The target is a SPOR domain-containing protein from Roseobacteraceae, possibly just one domain of it. The site combines a helical stretch bearing arginines and glutamines with strands that offer hydrophobic side chains.

Target sequence: MTPQKRIPLSLLGAATGLILASLATGAQAACYVEFKAKKDNPLQLFHEVVRIEGPCTQANARAQLQQRLARQGITLLKVMSVRDE

Starting antibody Fv: VH: QVQLVQSGGEVKKPGASVKVSCKASGYTFNDLSISWVRQAPGQGLEWMGWIWSLFSLTKYAQKVQGRVSMTIDTHTSTANMELRSLRSDDTAVYYCAKNGFSFDSPDDDSAMDVWGQGTTVTVSS VL: DVVMTQSPLSLPVTLGQPASISCRSSQSLVDSNGNTYLSWFQQRPGQSPRRLIYKVSNRASGVPDRFSGSGSGTDFTLKISRVEAEDVGVYYCMQDLKTPYTFGGGTKVEIK

Predicted starting complex, target first:
């Protein structure tokens, strides 16, 4: 699994915030959400980390995850953390 | 933007198996969902199933249940669909299509938003 | 299974004129949150299907605004406000509320 972006700092030409934004490799910021969920009949328990788009807040993560999981019969139990990286 | 590129066409004899590959680019690291759809010559579209890599979950259409396996190899970003015990009525173009109910499309939770180019599978005696 | 029924099966159209395609589902396509899961696809001759519309009326990225979708519950319509030559092909409705996902039988649009 290697969904990575490595971008040379000098690519953008302007020596402004671009260099500062490249804390590692010029990748764009991402919101990572750790959560617990379940699916019944049979019971399956999940503890996963996913990347989501949009505001990196507990409220947005819960709303987005709950909607997406419910489409496939998966119940969101708890948003454990959100990390804006 | 997600792009799906499928493996080349295949000619098979009845009773054999076929594996169709679908390589994805531009997707979220561990959260990819792929539907497989086939189209027999001159016919409409028939959904075969989907796989959601994050949870290792699959759903198969009843018509192909027991003969089909769907996987995603996250190291190569490749979805695979294997159809076993081929019959002449399995002759079709097989498509992979990305579902939007994974978490990489915040406003679009609908199925089959991006399609591969199709893979022709011909089953003939 | 949810049966999707399209009409007409064949739709000869005149360039520059409007066109309309009907799709009906055997069951409501509305989920418990009020979302309606009906999509429209275009398949040009020799090409893969392309999604035009999702959730009844949302245009997919890059789809011209002459395409619009409407409807509710079990009765849906795709409209092309001014048909262009590139609009030739087969159009499918599809429901993705519940598995198995099912397509309509298709409507072949061709220029008179």
């Amino acid at each position: 699994m290697t969904p990575q972006k490595r971008i040379p700092l000098s690519l953008l030409g302007a020596a402004t915030g671009l260099i500062l934004a490249s804390l590692a490799t010029g990748a764009q910021a991402a919101c990572y959400v750790e959560f617990k969920a379940k699916k019944d009949n049979p019971l399956q328990l999940f503890h996963e980390v996913v990347r989501i788009e949009g505001p990196c807040t507990q409220a947005n993560a819960r709303a987005q995850l709950q909607q997406r999981l419910a489409r496939q019969g998966i119940t969101l139990l708890k948003v454990m953390s959100v990390r804006d990286e | 933007q997600v792009q799906l590129v499928q493996s080349g066409g295949e000619v098979k004899k009845p009773g054999a198996s076929v594996k169709v590959s679908c390589k994805a680019s531009g997707y979220t690291f561990n959260d990819l969902s792929i539907s497989w759809v086939r189209q027999a010559p001159g016919q409409g579209l028939e959904w075969m199933g989907w796989i959601w890599s994050l949870f290792s979950l699959t759903k198969y259409a009843q018509k192909v249940q027991g003969r089909v396996s769907m996987t995603i190899d996250t190291h190569t970003s490749t979805a695979n669909m294997e159809l076993r015990s081929l019959r002449s009525d399995d002759t079709a173009v097989y498509y992979c299509a990305k579902n939007g109910f994974s978490f990489d499309s915040p406003d679009d939770d609908s199925a089959m938003d991006v399609w591969g180019q199709g893979t022709t599978v011909t089953v003939s005696s | 299974d949810v049966v999707m029924t399209q009409s007409p099966l064949s739709l000869p159209v005149t360039l520059g004129q409007p066109a309309s395609i009907s799709c009906r589902s055997s069951q409501s396509l509305v989920d418990s949150n009020g979302n309606t899961y009906l999509s429209w696809f275009q398949q040009r001759p020799g090409q893969s299907p392309r999604r035009l519309i999702y959730k009844v009326s949302n245009r997919a990225s890059g789809v011209p605004d002459r395409f619009s979708g409407s409807g509710s519950g079990t009765d849906f319509t795709l409209k092309i406000s001014r048909v262009e030559a590139e609009d030739v092909g087969v159009y499918y409705c599809m429901q993705d509320l519940k598995t198995p996902y099912t397509f309509g039988g298709g409507t072949k649009v061709e220029i008179k």

H: and L: mark the binder's heavy and light chains, each numbered sequentially; unprefixed residues belong to the target. All structures and binding effects here are computed, not measured. Each step mutates the working design, the best so far, which changes only when a variant beats it.

Problem: H:Asn30 hydrogen-bonds to the Val49 backbone, H:Asp107 grazes Arg68, and H:Tyr27 has no steady contact. A colleague expects H:Y27F/H:N30F/H:D107N to bind more poorly. Do you agree?

Solution: Predicted binding is comparable, so the working design stays. H:Phe30 makes no steady contact and the pose shifts, with H:Trp52 reaching Ile74 while some packing elsewhere is lost. The hydrogen bond seems dispensable here.

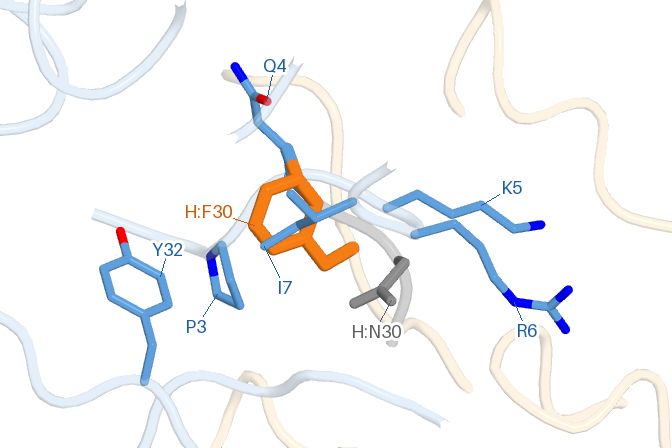
H:N30F near Tyr32 and Ile7, with the old binder overlaid on the new pose; old side chains are gray, new ones orange and target residues blue. The close-ups each come from a single predicted structure, whose polar contacts are dashed; some don't hold up in repeat predictions, and the text doesn't count them.

Problem: H:Leu57 packs against Lys39 and Ile74, H:Ser102 makes a backbone hydrogen bond with Arg68, and L:Leu97 brushes Arg71. Is H:L57A/H:S102E/L:L97I a gain, loss or wash?

Solution: A large predicted loss, with no reliable pose. Alanine may be too short to cover Ile74, though any of the three could be responsible.

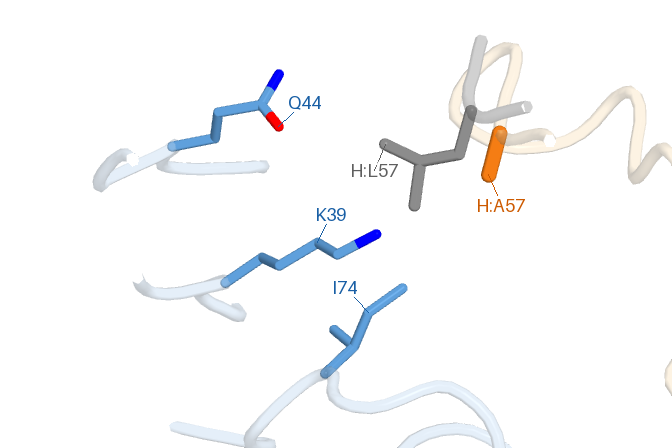
H:L57A with Lys39, Gln44 and Ile74.

Problem: H:Leu54 rests on Glu48 and Val50, H:Phe101 on Gln72, and H:Phe29 on nothing steadily. What happens to affinity with H:F29K/H:L54F/H:F101L?

Solution: Predicted affinity falls sharply, and the binder cannot be placed confidently. A ring at H:54 might crowd the strand, while leucine at H:101 offers Gln72 less surface.

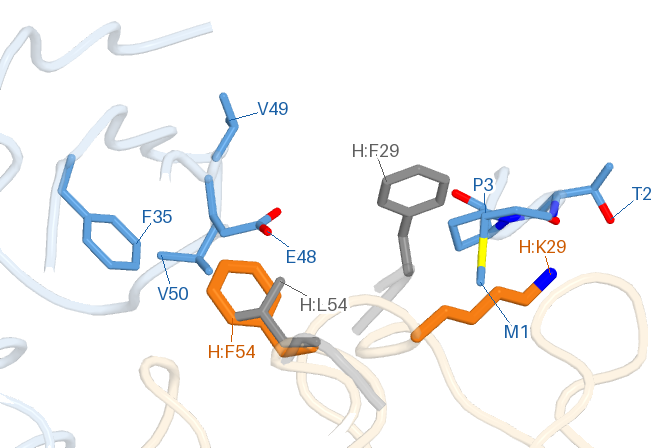
H:L54F and H:F29K, overlaid on the earlier pose, with Phe35, Glu48 and Val50.

Problem: L:Tyr37 lies against Arg71, and H:Phe101 against Gln72. If we introduce H:F101L/L:Y37K, does binding go down?

Solution: Yes, it is predicted to drop steeply, leaving no dependable pose. Two flat rings leave the helix, and lysine may repel Arg71.

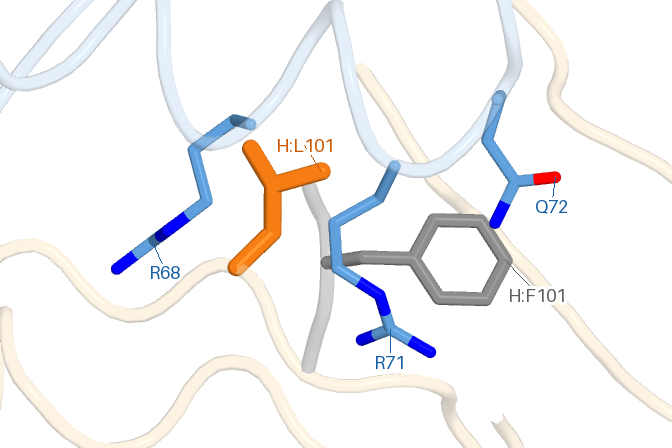
H:F101L, overlaid on the earlier pose, with Arg68, Arg71 and Gln72.

Problem: H:Gly100 just reaches Arg68, and L:Ala60 has no steady contact. Does H:G100S/L:A60D make the binder less effective?

Solution: No, it is modelled as about equally effective and is not kept. H:Ser100 gains a backbone hydrogen bond with Arg68, and H:Asp109 a salt bridge with Arg71. Why these bring no benefit is unclear.

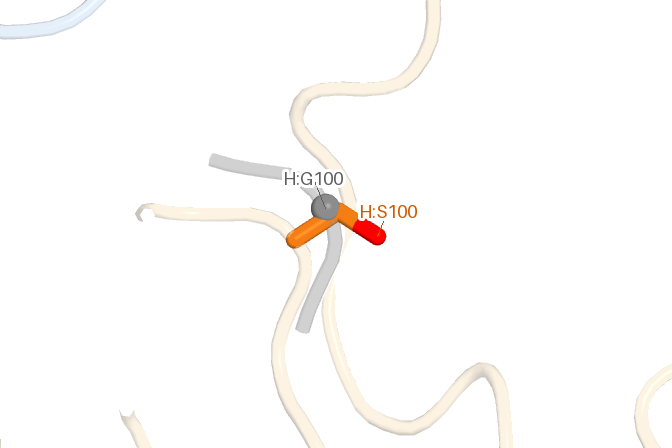
H:G100S, with no target residue near enough to draw.

Problem: L:Tyr101 hydrogen-bonds to Gln72, which H:Phe101 also touches; H:Phe29 has no steady partner. Is H:F29Y/H:F101V/L:Y101R likely to gain or lose affinity?

Solution: It is predicted to lose affinity. H:Tyr29 engages Arg51 and Glu53, but H:Val101 only skims the helix, H:Phe103 leaves Leu69, and L:Arg101 sits near Arg71. Lost packing and charge repulsion probably outweigh the additions.

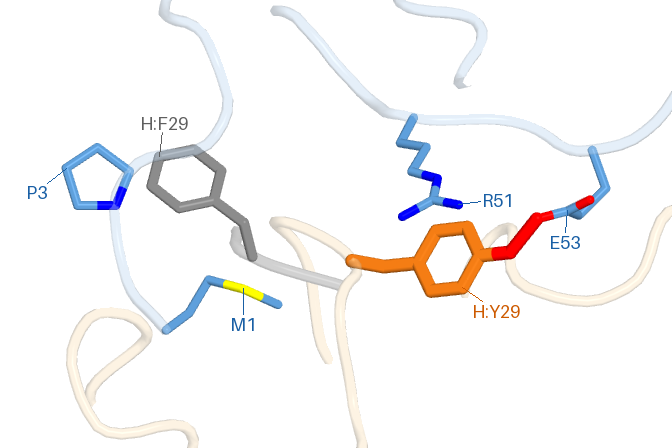
H:F29Y with Arg51 and Glu53.

Problem: H:Leu54 contacts Glu48 and Val50, and H:Ser110 grazes Arg71. Is a colleague right that H:L54I/H:S110D binds more poorly?

Solution: Yes, according to the prediction. H:Ile54 keeps both partners, but H:Asp110 has none. The pose shifts and H:Asp109 loses its hydrogen bonds to Gln67 and Arg71 and its packing on Arg68, which likely costs more than new packing by H:Phe29 and H:Trp52 repays.

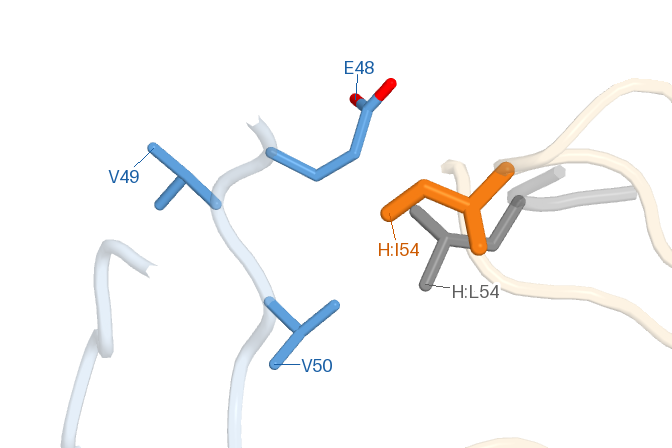
H:L54I with Glu48, Val49 and Val50.

Problem: H:Phe103 nestles against Val50, Leu65, Arg68 and Leu69, and H:Asn30 bonds to the Val49 backbone. Is H:N30D/H:F103L a gain, loss or wash?

Solution: A heavy computed loss, without a trustworthy pose. Aspartate cannot donate asparagine's hydrogen bond and brings charge toward Glu48, or leucine's shape may suit the patch poorly. The pair does not separate these explanations.

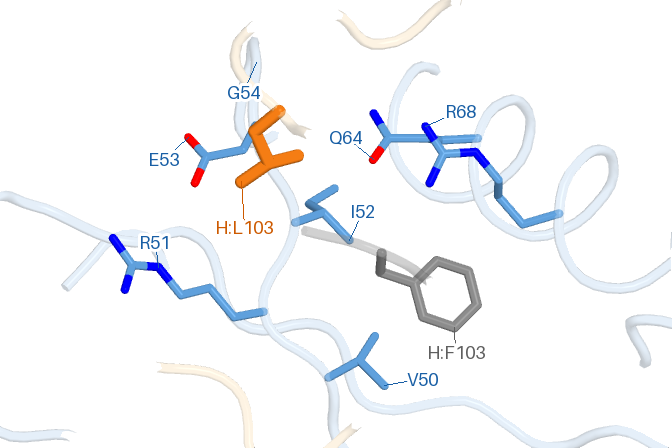
H:F103L, overlaid on the earlier pose, with Val50, Ile52 and Arg68.

Problem: H:Ser102 has a backbone hydrogen bond with Arg68, while H:Asp108 brushes Arg68 and L:Asn35 brushes Gln67. What does H:S102M/H:D108W/L:N35A do to affinity?

Solution: Expected affinity plunges, and no clear pose emerges. Two bulkier side chains may distort CDR-H3 where it wraps Arg68.

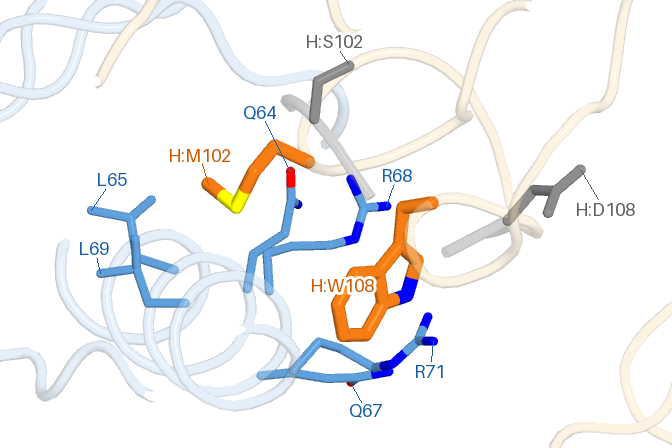
H:S102M and H:D108W, overlaid on the earlier pose, with Gln67, Arg68 and Arg71.

Problem: H:Leu57 covers Lys39 and Ile74, and H:Phe101 covers Gln72. With H:L57R/H:F101I, does binding go down?

Solution: Yes, far down in the model, with the placement uncertain. Arginine could repel Lys39, and H:101 again loses its ring.

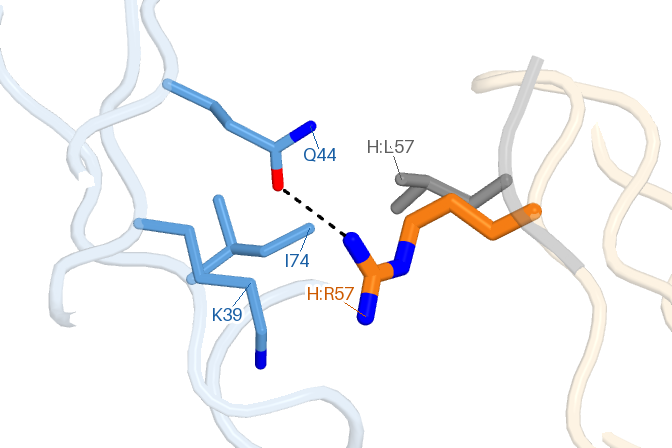
H:L57R with Lys39, Gln44 and Ile74.

Problem: H:Phe55 touches Phe35, Phe46, Glu48, Leu69 and Ile74, while H:Ser110 grazes Arg71. Does H:F55L/H:S110T make the binder less effective?

Solution: No, it is predicted to be more effective and becomes the working design. H:Leu55 keeps Phe46 and Ile74, and H:Thr110 still grazes Arg71. H:Leu54 gains Phe35 and H:Asp109 forms a salt bridge with Arg71, though H:Phe103 leaves Leu69. The smaller leucine may let CDR-H2 settle better, but neither mutation is tested alone.

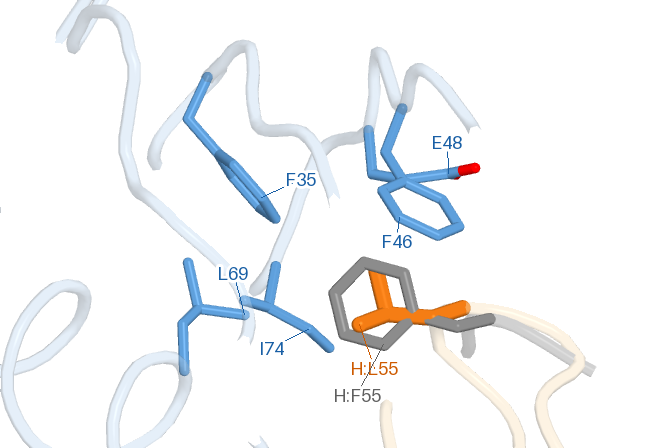
H:F55L with Phe35, Phe46, Leu69 and Ile74.

Problem: H:Leu57 now meets Lys39, Phe46 and Ile74, H:Asp108 skims Arg68, and L:Tyr37 lies on Arg71. Should H:L57E/H:D108I/L:Y37L gain or lose affinity?

Solution: It is expected to lose a great deal, and its pose is unresolved. Glutamate could pair with Lys39 but is a poor partner for Phe46 and Ile74; Arg71 also loses its aromatic neighbour.

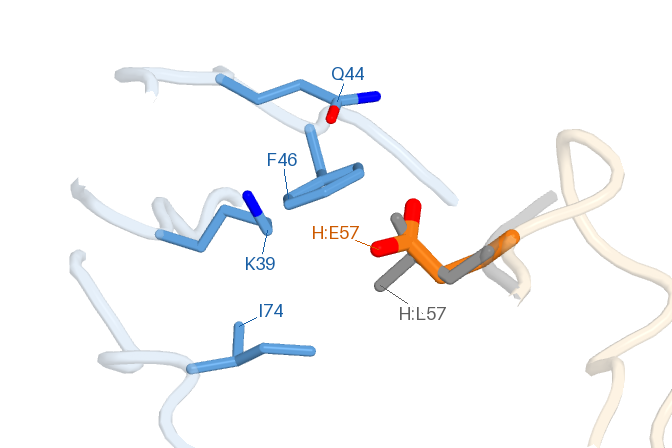
H:L57E, overlaid on the earlier pose, with Lys39, Phe46 and Ile74.

Problem: Neither H:Phe29 nor H:Asp104 contacts the target steadily. A colleague thinks H:F29S/H:D104S binds more poorly. What is your opinion?

Solution: It is predicted to bind more strongly, and both mutations join the working design. H:Ser29 hydrogen-bonds to the Arg51 backbone and H:Phe103 reaches Ile52, while H:Ser104 has no steady contact. Small polar residues may ease the approach to this strand.

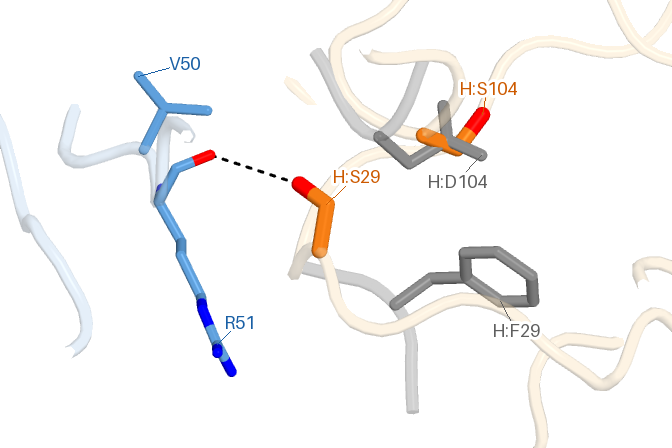
H:F29S and H:D104S with Val50 and Arg51, the old binder overlaid on the new pose.

Problem: H:Leu54 sits on Phe35, Glu48 and Val50; H:Pro106 touches Glu53 and makes a backbone hydrogen bond with Arg68. Is H:L54R/H:P106N a gain, loss or wash?

Solution: A severe predicted loss, with no convincing pose. Arginine may fit the largely hydrophobic patch badly despite Glu48, and removing proline may loosen the loop.

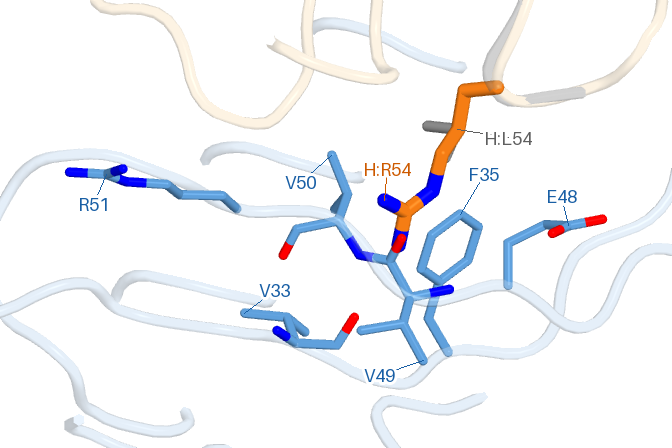
H:L54R, overlaid on the earlier pose, with Phe35, Glu48 and Val50.

Problem: H:Asn30 now bonds to the Val49 and Arg51 backbones and touches Val50. H:Leu54 holds Phe35, Glu48 and Val50, and L:Tyr37 holds Arg71. What happens with H:N30Y/H:L54Y/L:Y37Q?

Solution: Computed affinity falls a long way, and the pose is in doubt. Two tyrosines may overcrowd the strand just as Arg71 loses its ring partner.

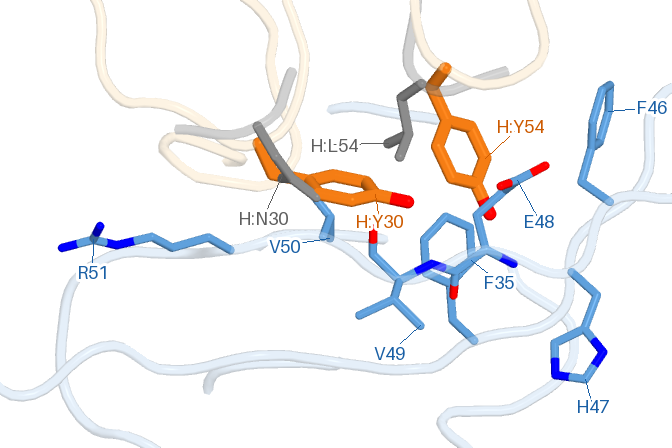
H:L54Y and H:N30Y, overlaid on the earlier pose, with Phe35, Val49, Val50 and Arg51.

Problem: H:Phe101 leans on Gln72, and L:Leu97 brushes Arg71. If we introduce H:F101T/L:L97F, does binding go down?

Solution: Yes, the predicted drop is large. L:Phe97 still only brushes Arg71, and H:Thr101 packs against Arg68 instead of Gln72. H:Ser105 and H:Pro106 lose their backbone hydrogen bonds with Arg68, suggesting that the H:101 ring helps position the loop.

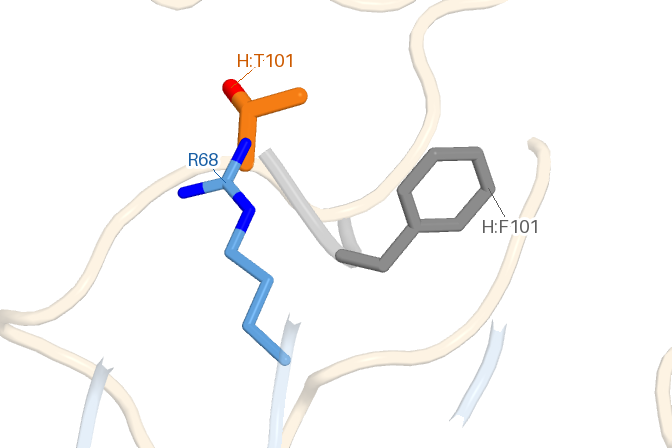
H:F101T with Arg68, the old binder overlaid on the new pose.

Problem: H:Phe103 contacts Val50, Ile52, Gln64, Leu65 and Arg68, H:Asp107 grazes Arg68, and H:Asn99 has no steady contact. Does H:N99D/H:F103I/H:D107G make the binder less effective?

Solution: No, it is modelled as more effective and becomes the working design. H:Ile103 fits against Val50, Leu65, Arg68 and Leu69, while H:Asp99 stays out of contact. H:Gly107 takes up a backbone hydrogen bond with Arg68 as H:Pro106 loses one, H:Ser104 bonds to the Arg51 backbone, and H:Asp31 reaches Val50. Glycine's flexibility and isoleucine's compact shape may together reseat the loop.

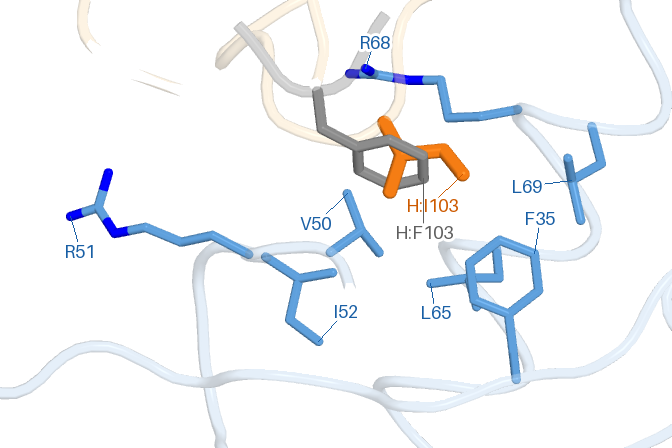
H:F103I with Val50, Leu65, Arg68 and Leu69, the old binder overlaid on the new pose.

Problem: H:Gly100 and H:Ser105 both make backbone hydrogen bonds with Arg68; framework L:Tyr54 has no steady contact. Is H:G100E/H:S105G/L:Y54F likely to gain or lose affinity?

Solution: It is predicted to lose affinity. H:Gly105 keeps its bond, but H:Glu100 scarcely reaches Arg68, and the bonds from H:Ser104 and H:Gly107 disappear, despite extra packing by H:Leu55. Loop shape seems to matter more here than an added opposite charge.

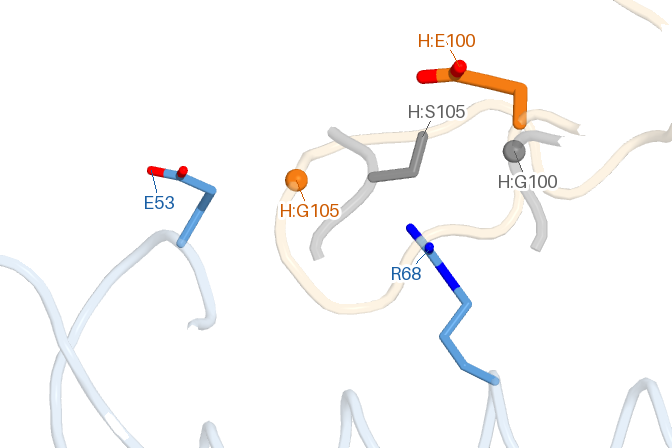
H:S105G and H:G100E with Glu53 and Arg68.

The best design carries H:F29S/H:F55L/H:N99D/H:F103I/H:D104S/H:D107G/H:S110T. It is predicted to bind far better than the start, with a confidently modelled interface.

Final sequence: VH: QVQLVQSGGEVKKPGASVKVSCKASGYTSNDLSISWVRQAPGQGLEWMGWIWSLLSLTKYAQKVQGRVSMTIDTHTSTANMELRSLRSDDTAVYYCAKDGFSISSPGDDTAMDVWGQGTTVTVSS VL: DVVMTQSPLSLPVTLGQPASISCRSSQSLVDSNGNTYLSWFQQRPGQSPRRLIYKVSNRASGVPDRFSGSGSGTDFTLKISRVEAEDVGVYYCMQDLKTPYTFGGGTKVEIK

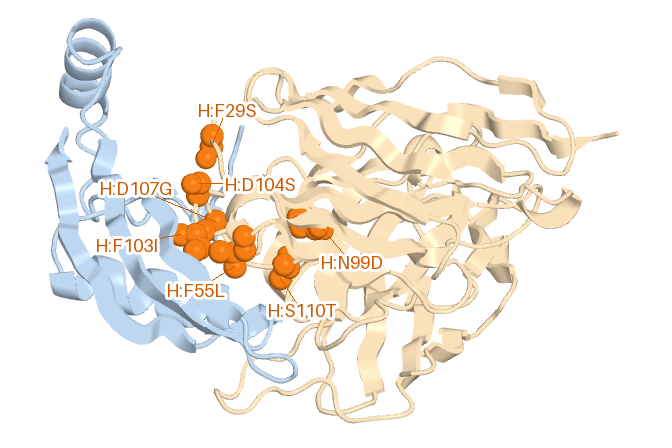
The final complex, with the target pale blue, the binder pale orange and changed side chains as orange spheres.

Mutations always come in groups here, so lessons about single positions are inferences. On the helix, the predictions favor a CDR-H3 that holds Arg68 through backbone hydrogen bonds, with small residues at H:100, H:102, H:105 and H:107. Arg71 is best served by aspartates at H:109 and L:96 and the ring of L:Tyr37. Gln72 is surrounded by aromatics: H:Trp50, H:Trp52, H:Phe101 and L:Tyr101.

Toward the strands, the predictions favor leucines at H:54, H:55 and H:57 over Phe35, Phe46 and Val50, isoleucine at H:103 between Val50 and the helix, and small polar residues at H:29, H:30 and H:104 near the strand backbone. They disfavor replacing H:Phe101, H:Leu54, H:Leu57 or L:Tyr37, adding positive charge near Arg71 or Lys39, and putting extra bulk into the loop around Arg68.